Client: The site on the bacterial type III effector HopJ mixes hydrophobic side chains with polar groups and exposed backbone. How can a nanobody cover the greasy parts while giving the polar ones hydrogen-bond partners?

The target is: MSFTSLDDLKRALEQDPGHIDFADVIALVDAQFSFTATAFANGELQNAAGQNNGSCKLLALGQYLALDKDQTLALFGHYYRDEVLGNPDGSDHGNIRNFMRTGHAGVAFAQFPLLAKA

The starting nanobody is: QVQLQESGGGLVQPGGSLRLSCAASGYTDSNYQMNWVRQAPGEGREWVSGINVRSGETYYADSVKGRFTIARDNVKNTLYLLMDSLKSDDTAVYYCAREDENAIDMSDSMYWGQGTQVTVSS

The two are predicted to dock like this:
Amino acid sequence: MSFTSLDDLKRALEQDPGHIDFADVIALVDAQFSFTATAFANGELQNAAGQNNGSCKLLALGQYLALDKDQTLALFGHYYRDEVLGNPDGSDHGNIRNFMRTGHAGVAFAQFPLLAKA
Amino acid sequence: QVQLQESGGGLVQPGGSLRLSCAASGYTDSNYQMNWVRQAPGEGREWVSGINVRSGETYYADSVKGRFTIARDNVKNTLYLLMDSLKSDDTAVYYCAREDENAIDMSDSMYWGQGTQVTVSS
């Protein structure tokens, strides 16, 4: 499902979160924000600046939009729904799995990576 | 399909320098990031440096900042890592890796080369 605005995404999160696609959320972030790659913590996982930029963007978007933990996880699309939830004892997608444990409280950016475009 | 081949590793004394190269081939029309990742014996893989191919922005791990320089030859599709002031802690196999610019976790979404050994020893 593609999005043309942040409001479209918020409506999808309320009405049909199970059909949100990761690539469509990334495209929305890139359209609406200037991204500056930055270091960030996610629970015990440390991410260097430039590392794991997809997670950097989506965890920051969740904070920017004040999404709850489950709404933020839904942004990861099939990586969360199918690959993480379908393999709960797995070790892949460490940023998704750490966020499931510690939520927004465990996420800290060295500087906030998203700046809304004019 | 993407193919990556590293070269330029070797044995060097502490304080020395090396230049690693990575030849990239295969069809691609998407924006991506090229990375150097290293693995010391008995250790996990450690991201070292990256460059966004479209924007040219460069990124470095704190452990190498100021000593290593990543560069790319846009004409030859060749990635370089200039390593100066080498330390024994830099001893590792160095991998060139391509990732989608929007990776969730580095280990899950990269195409990898075979690696080149760098050994820093007196």
């Amino acid at each position: 499902m593609s999005f043309t605005s942040l409001d479209d995404l918020k409506r999808a999160l309320e009405q049909d979160p199970g059909h949100i696609d990761f690539a469509d959320v990334i495209a929305l972030v890139d359209a609406q924000f200037s991204f500056t790659a930055t270091a960030f913590a996610n629970g015990e996982l440390q991410n260097a600046a430039g590392q794991n930029n997809g997670s950097c963007k989506l965890l920051a978007l969740g904070q920017y939009l004040a999404l709850d933990k489950d709404q933020t996880l839904a942004l990861f699309g099939h990586y969360y729904r199918d690959e993480v939830l379908g393999n709960p004892d797995g070790s892949d997608h460490g940023n998704i799995r750490n966020f499931m444990r510690t939520g927004h409280a465990g996420v800290a950016f060295a500087q906030f990576p998203l700046l809304a475009k004019a | 399909q993407v193919q990556l081949q590293e070269s330029g590793g070797g044995l060097v004394q502490p304080g020395g320098s090396l230049r690693l190269s990575c030849a990239a081939s295969g069809y691609t029309d998407s924006n991506y990031q090229m990375n150097w990742v290293r693995q010391a014996p008995g250790e996990g893989r450690e991201w070292v440096s990256g460059i966004n191919v479209r924007s040219g922005e460069t990124y470095y791990a704190d452990s190498v900042k100021g000593r290593f320089t990543i560069a790319r030859d846009n004409v030859k599709n060749t990635l370089y890592l200039l390593m100066d002031s080498l330390k024994s802690d830099d001893t590792a196999v160095y991998y060139c890796a391509r990732e989608d610019e929007n990776a969730i976790d580095m280990s899950d979404s990269m195409y990898w080369g075979q690696g080149t050994q760098v050994t820093v020893s007196s």

Consultant: Every structure and binding outcome here is computed, not measured. Residues are numbered sequentially along each chain, without an antibody scheme. Each round alters the working design, meaning the best variant so far.

Client: What does Y59M do, in the binder's CDR2?

Consultant: Predicted binding is greatly reduced. Tyr59 rests against the target's Ala37, Ala49 and Gly50, whereas the methionine variant cannot be placed reliably. A flat ring may suit these small loop residues better than a flexible chain.

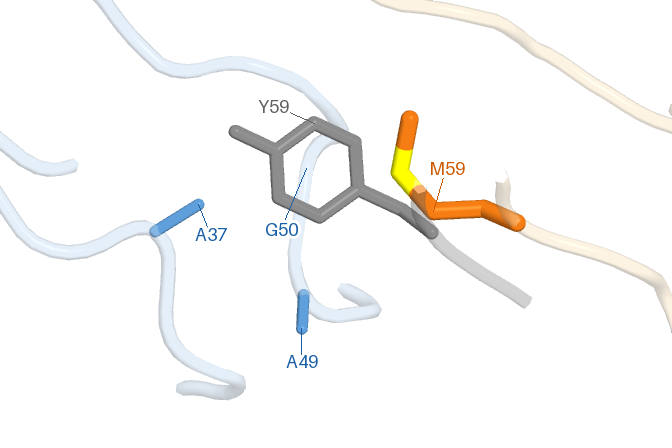
Y59M beside target Ala37, Ala49 and Gly50, with the old side chain gray, the new one orange and target residues blue. Only one of the repeated predictions is pictured each time, with dashes for its possible hydrogen bonds; a bond that most other predictions lack is treated as absent in the text.

Client: And N52V, also in CDR2?

Consultant: Predicted binding is improved, so N52V enters the working design. Neither asparagine nor valine at binder position 52 touches the target consistently, so contacts do not explain the gain.

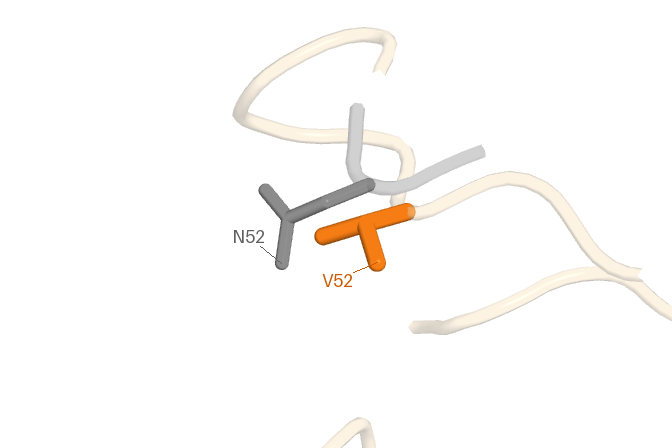
N52V, with no target residue near enough to draw.

Client: What about A103L, in CDR3?

Consultant: It is expected to reduce affinity sharply. The backbone of binder Ala103 hydrogen-bonds to that of target Asn53, Gly54 and Ser55; with leucine, no trustworthy binding arrangement emerges. Backbones this close probably leave little room for a larger side chain.

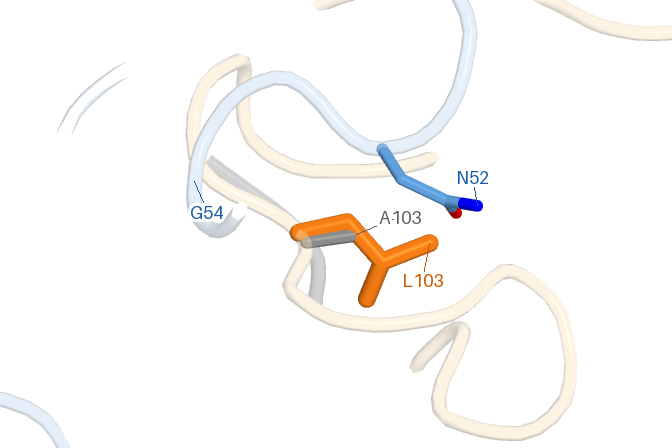
A103L beside target Asn52 and Gly54.

Client: How does M110D fare, further along CDR3?

Consultant: Predicted binding is greatly improved, and the working design becomes N52V/M110D. Neither residue has a lasting target contact, and binder Ala103 even loses its backbone bond to target Ser55. An indirect effect on loop shape or charge is possible, but the contacts give no answer.

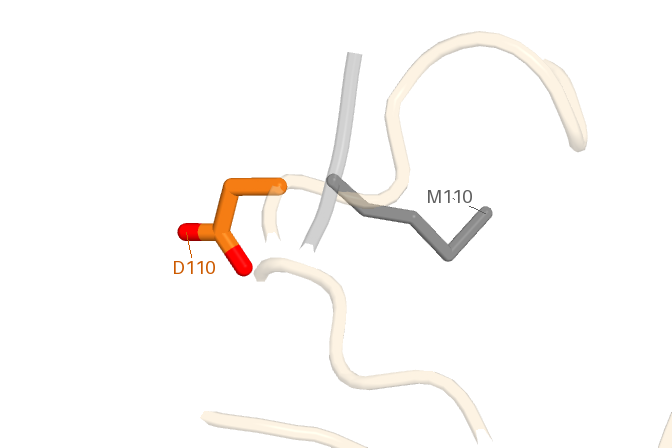
M110D, with no target residue within drawing range.

Client: What happens with N102Q, in the same loop?

Consultant: Predicted binding is reduced. Like Asn102, glutamine lies against target Ile26 and hydrogen-bonds to Lys57, and it also reaches Phe22. However, binder Ala103 trades its backbone bond with target Asn53 for one with Ser55, and binder Asp108 replaces Ser107 in bonding to the target's His93 backbone. The longer amide may nudge the loop out of register.

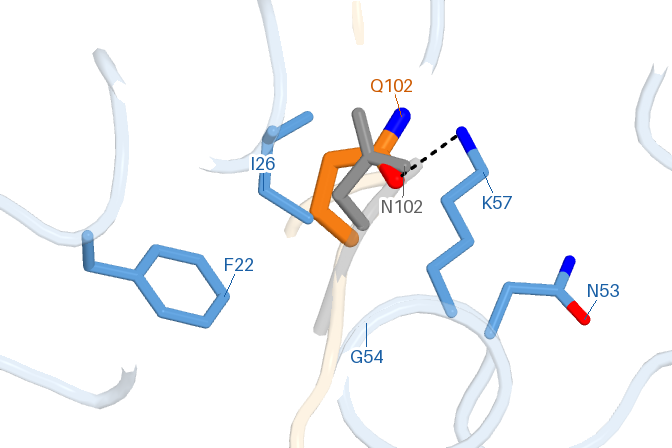
N102Q among target Phe22, Ile26, Asn53, Gly54 and Lys57.

Client: And an aromatic ring there, N102Y?

Consultant: This is expected to reduce affinity severely. Tyrosine meets target Phe22 but gives up Ile26 and Lys57. The binder shifts, losing backbone bonds from its Ala103 to target Asn53 and Gly54, and from its Ile104 to target Asn95. The ring seems too bulky, and Asn102 stays.

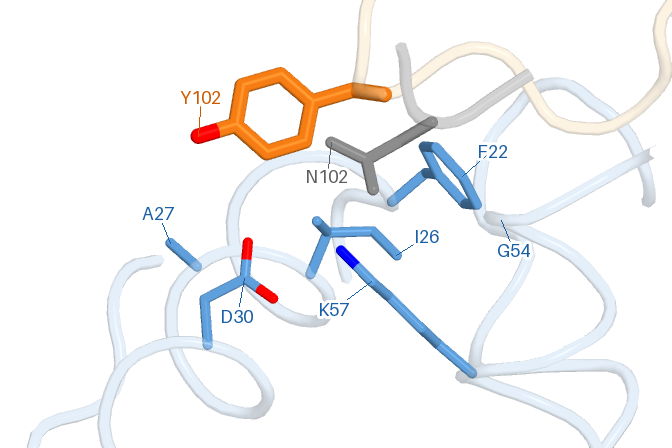
N102Y near target Phe22, Ile26, Asp30 and Lys57.

Client: Back in CDR2, what does Y59N give?

Consultant: Predicted binding is reduced. Asparagine still lies against target Ala49 and Gly50 but no longer reaches Ala37, suggesting that tyrosine's breadth helps cover this patch.

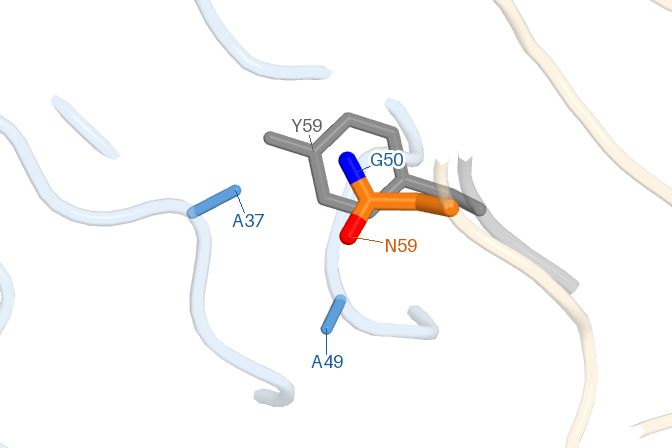
Y59N beside target Ala37, Ala49 and Gly50.

Client: What about E101L, in CDR3?

Consultant: A large reduction in affinity is predicted. Glutamate and leucine both merely graze target Asn53, while binder Asn102 gains contact with target Phe22 and binder Ala103 regains its bond to target Ser55. A negative charge is removed, but the contacts leave the drop unexplained.

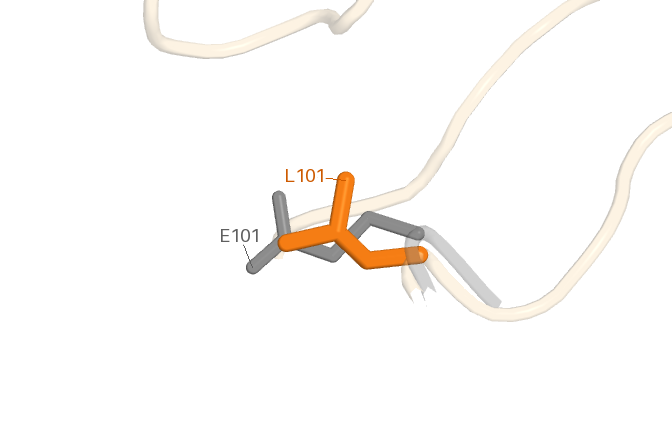
E101L, with no target residue close enough to show.

Client: How does the round with D108W go, also in CDR3?

Consultant: Predicted binding is reduced. Asp108 hydrogen-bonds to target His93, while tryptophan finds no stable partner. The cost may come from exchanging a polar contact for a large ring with nothing to settle against.

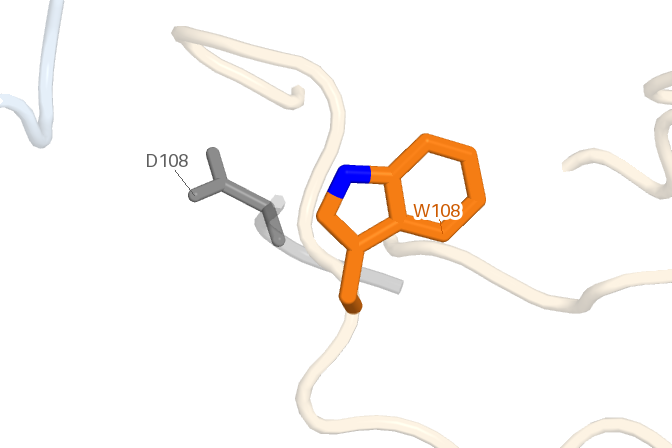
D108W, with the old binder laid onto the new pose and no target residue near enough to draw.

Client: And removing a side chain, with E101G?

Consultant: That is expected to reduce affinity strongly. Glycine brushes target Ile26 where glutamate brushed Asn53. Further along, hydrogen bonds vanish between binder Met106 and target Asn52, and from binder Ser107 and Asp108 to target His93. Glycine's flexibility may unsettle the loop, though that cannot explain the leucine result.

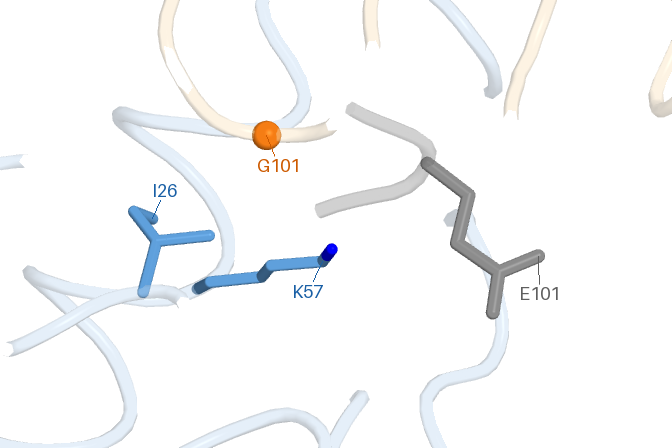
E101G near target Ile26 and Lys57, with the old binder laid onto the new pose.

Client: What about changing CDR2 and CDR3 together, with Y59H/N102Q?

Consultant: Predicted binding is greatly reduced. His59 keeps target Ala49 and Gly50 but misses Ala37. Gln102 retains target Ile26 and Lys57 and adds Phe22, while binder Ser107 again loses its bond to target His93. Since N102Q alone costs less, histidine probably adds to the penalty, although it is not examined by itself.

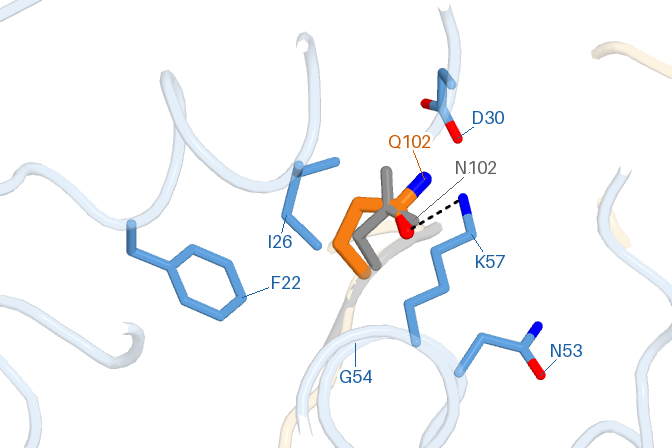
The N102Q substitution of this pair, near target Phe22, Ile26, Asn53 and Lys57.

Client: What does A103Y do?

Consultant: Expected affinity is much reduced. Tyrosine only skims target Phe22 and Tyr79, and alanine's backbone bonds to target Asn53 and Gly54 disappear. The binder shifts and makes new bonds through its Glu99 and Asp105, but its Asn102 lets go of target Ile26 and Lys57, and its Ile104 loses the bond to target Ser55. As with leucine, crowding is the likely cause.

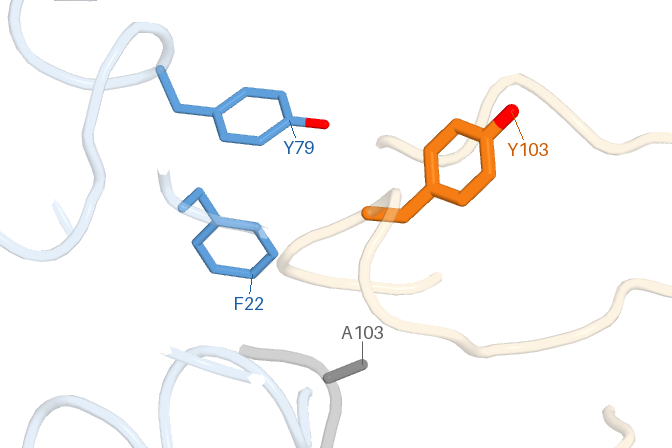
A103Y beside target Phe22 and Tyr79, with the old binder laid onto the new pose.

Client: And at the neighboring position, I104Y?

Consultant: Predicted binding is sharply reduced. Ile104 nestles among target residues including Phe22, Phe76, Tyr79 and Ile96, with its backbone bonded to Ser55 and Asn95. Tyrosine makes only glancing contact with target Asn52 and Asn53, and binder Asn102 and Ala103 lose their hydrogen bonds. This hydrophobic pocket apparently fits a compact branched chain better than a long, polar-tipped ring.

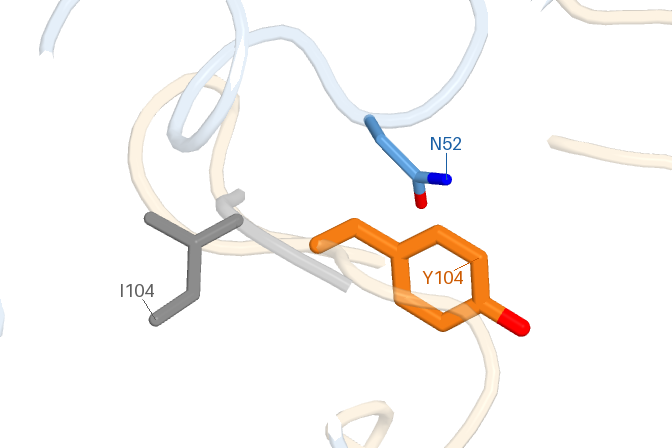
I104Y near target Asn52, with the old binder laid onto the new pose.

Client: How about D105S, the next residue in CDR3?

Consultant: Predicted binding is essentially unchanged, so Asp105 stays. Serine preserves the contact with target His93 and the bond to the Gly94 backbone, losing a bond to Asn52 but adding one to the Asn95 backbone. Nearby bonds also rearrange. A small hydrogen-bonding group seems sufficient here, even without a charge.

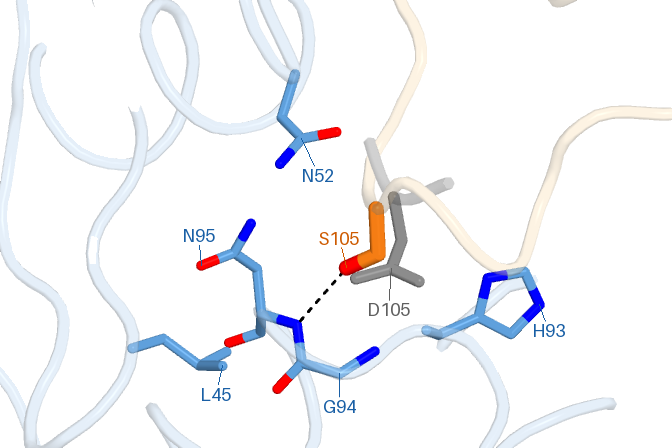
D105S among target Leu45, Asn52, His93, Gly94 and Asn95.

Client: What comes of I104E/D105N?

Consultant: The pair is expected to reduce affinity greatly. Glu104 remains in the pocket and hydrogen-bonds to target His93 and the Ile96 backbone, but loses contacts including Tyr79 and Asn95. Asn105 keeps target His93 while dropping the bonds to Asn52 and Gly94. Burying a carboxylate among hydrophobic groups is a plausible cost, though the two substitutions cannot be separated.

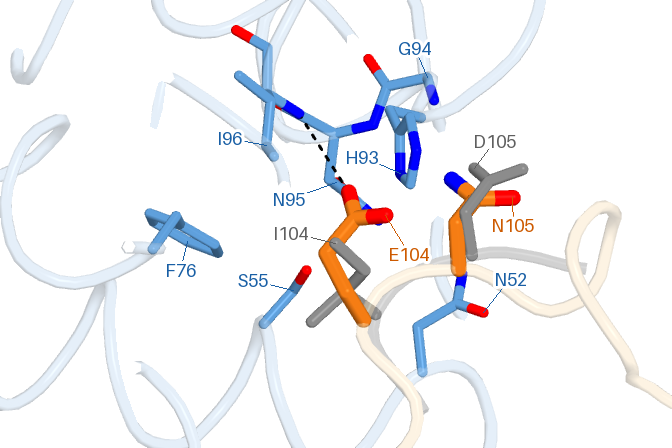
I104E/D105N among target Asn52, Phe76, His93, Gly94 and Ile96.

Client: And lengthening an acidic side chain, with D110E?

Consultant: This leaves predicted binding about unchanged, and Asp110 is retained. Neither residue engages the target steadily. Their similar showing, given aspartate's advantage over methionine, suggests that charge or polarity matters more than exact length.

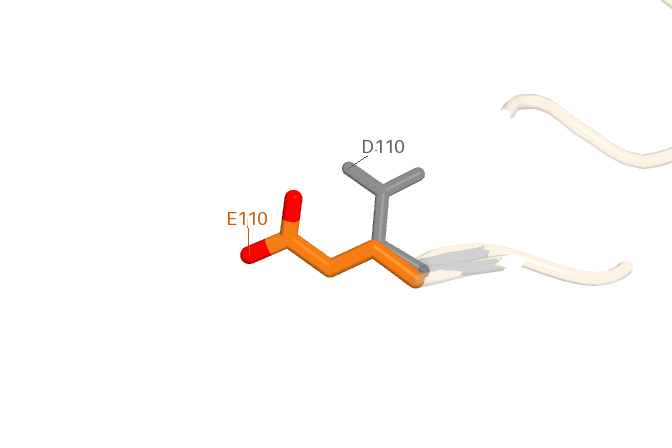
D110E, with no target residue within drawing range.

Client: What about E101V/S109I, both in CDR3?

Consultant: Together they are expected to enhance affinity, and both join the working design. Val101 lightly touches target Gly54 as well as Asn53, while Ile109, like the serine before it, has no consistent contact. Binder Met106 and Asp108 actually lose their bonds to target Asn52 and His93, respectively, so contacts do not account for the gain. Beta-branched side chains might stiffen the loop, but neither substitution can be credited alone.

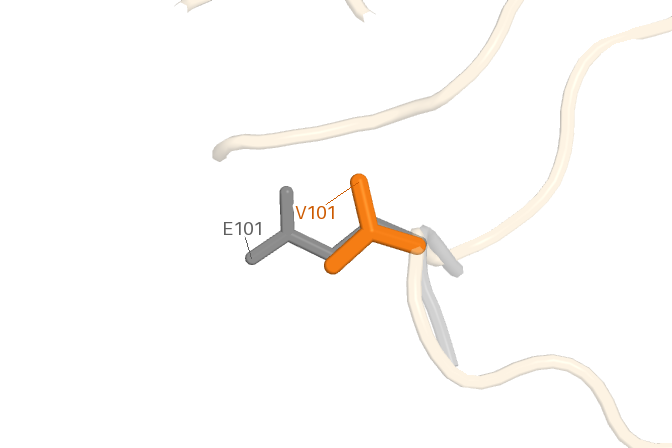
The E101V substitution of this pair, with no target residue close enough to show.

Client: Which design ranks highest overall?

Consultant: The one carrying N52V/E101V/S109I/M110D. Its predicted binding is greatly improved over the start, and its interface is modelled with confidence.

Its sequence is: QVQLQESGGGLVQPGGSLRLSCAASGYTDSNYQMNWVRQAPGEGREWVSGIVVRSGETYYADSVKGRFTIARDNVKNTLYLLMDSLKSDDTAVYYCAREDVNAIDMSDIDYWGQGTQVTVSS

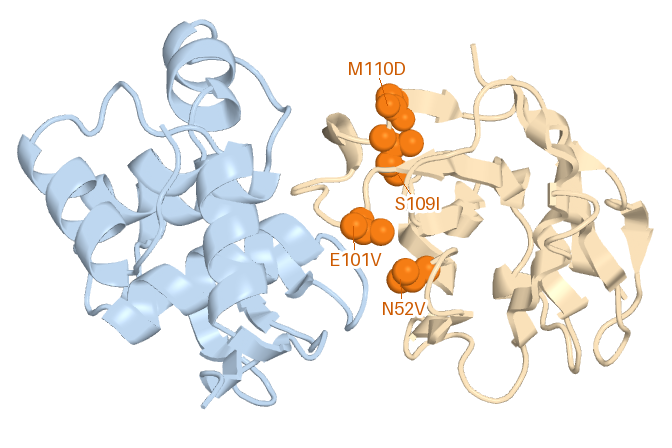
The whole final complex, with the target pale blue, the binder pale orange and side chains that differ from the start as orange spheres.

Client: So what does this target want from a binder?

Consultant: The predictions favor a CDR3 that fills the hydrophobic pocket while pairing with the backbone around it. Binder Ile104 supplies a branched, nonpolar chain for target Phe22, Phe76, Tyr79 and Ile96. The binder's small Ala103 bonds backbone to backbone with target Asn53 and Gly54, and its Asn102 offers a short amide to target Ile26 and Lys57. Binder position 105 accepts aspartate or serine and, with Ser107, engages the target around His93. Outside CDR3, binder Tyr59 covers target Ala37, Ala49 and Gly50, supported by binder Gln33 and Trp47, which are not varied.

Away from these main contacts, the predictions favor valine at binder position 52, an acidic residue at 110, and Val101 together with Ile109, probably for indirect reasons. They disfavor extra bulk at 102 or 103, tyrosine and probably a charge at 104, smaller replacements for Tyr59, tryptophan at 108, and leucine or glycine at 101.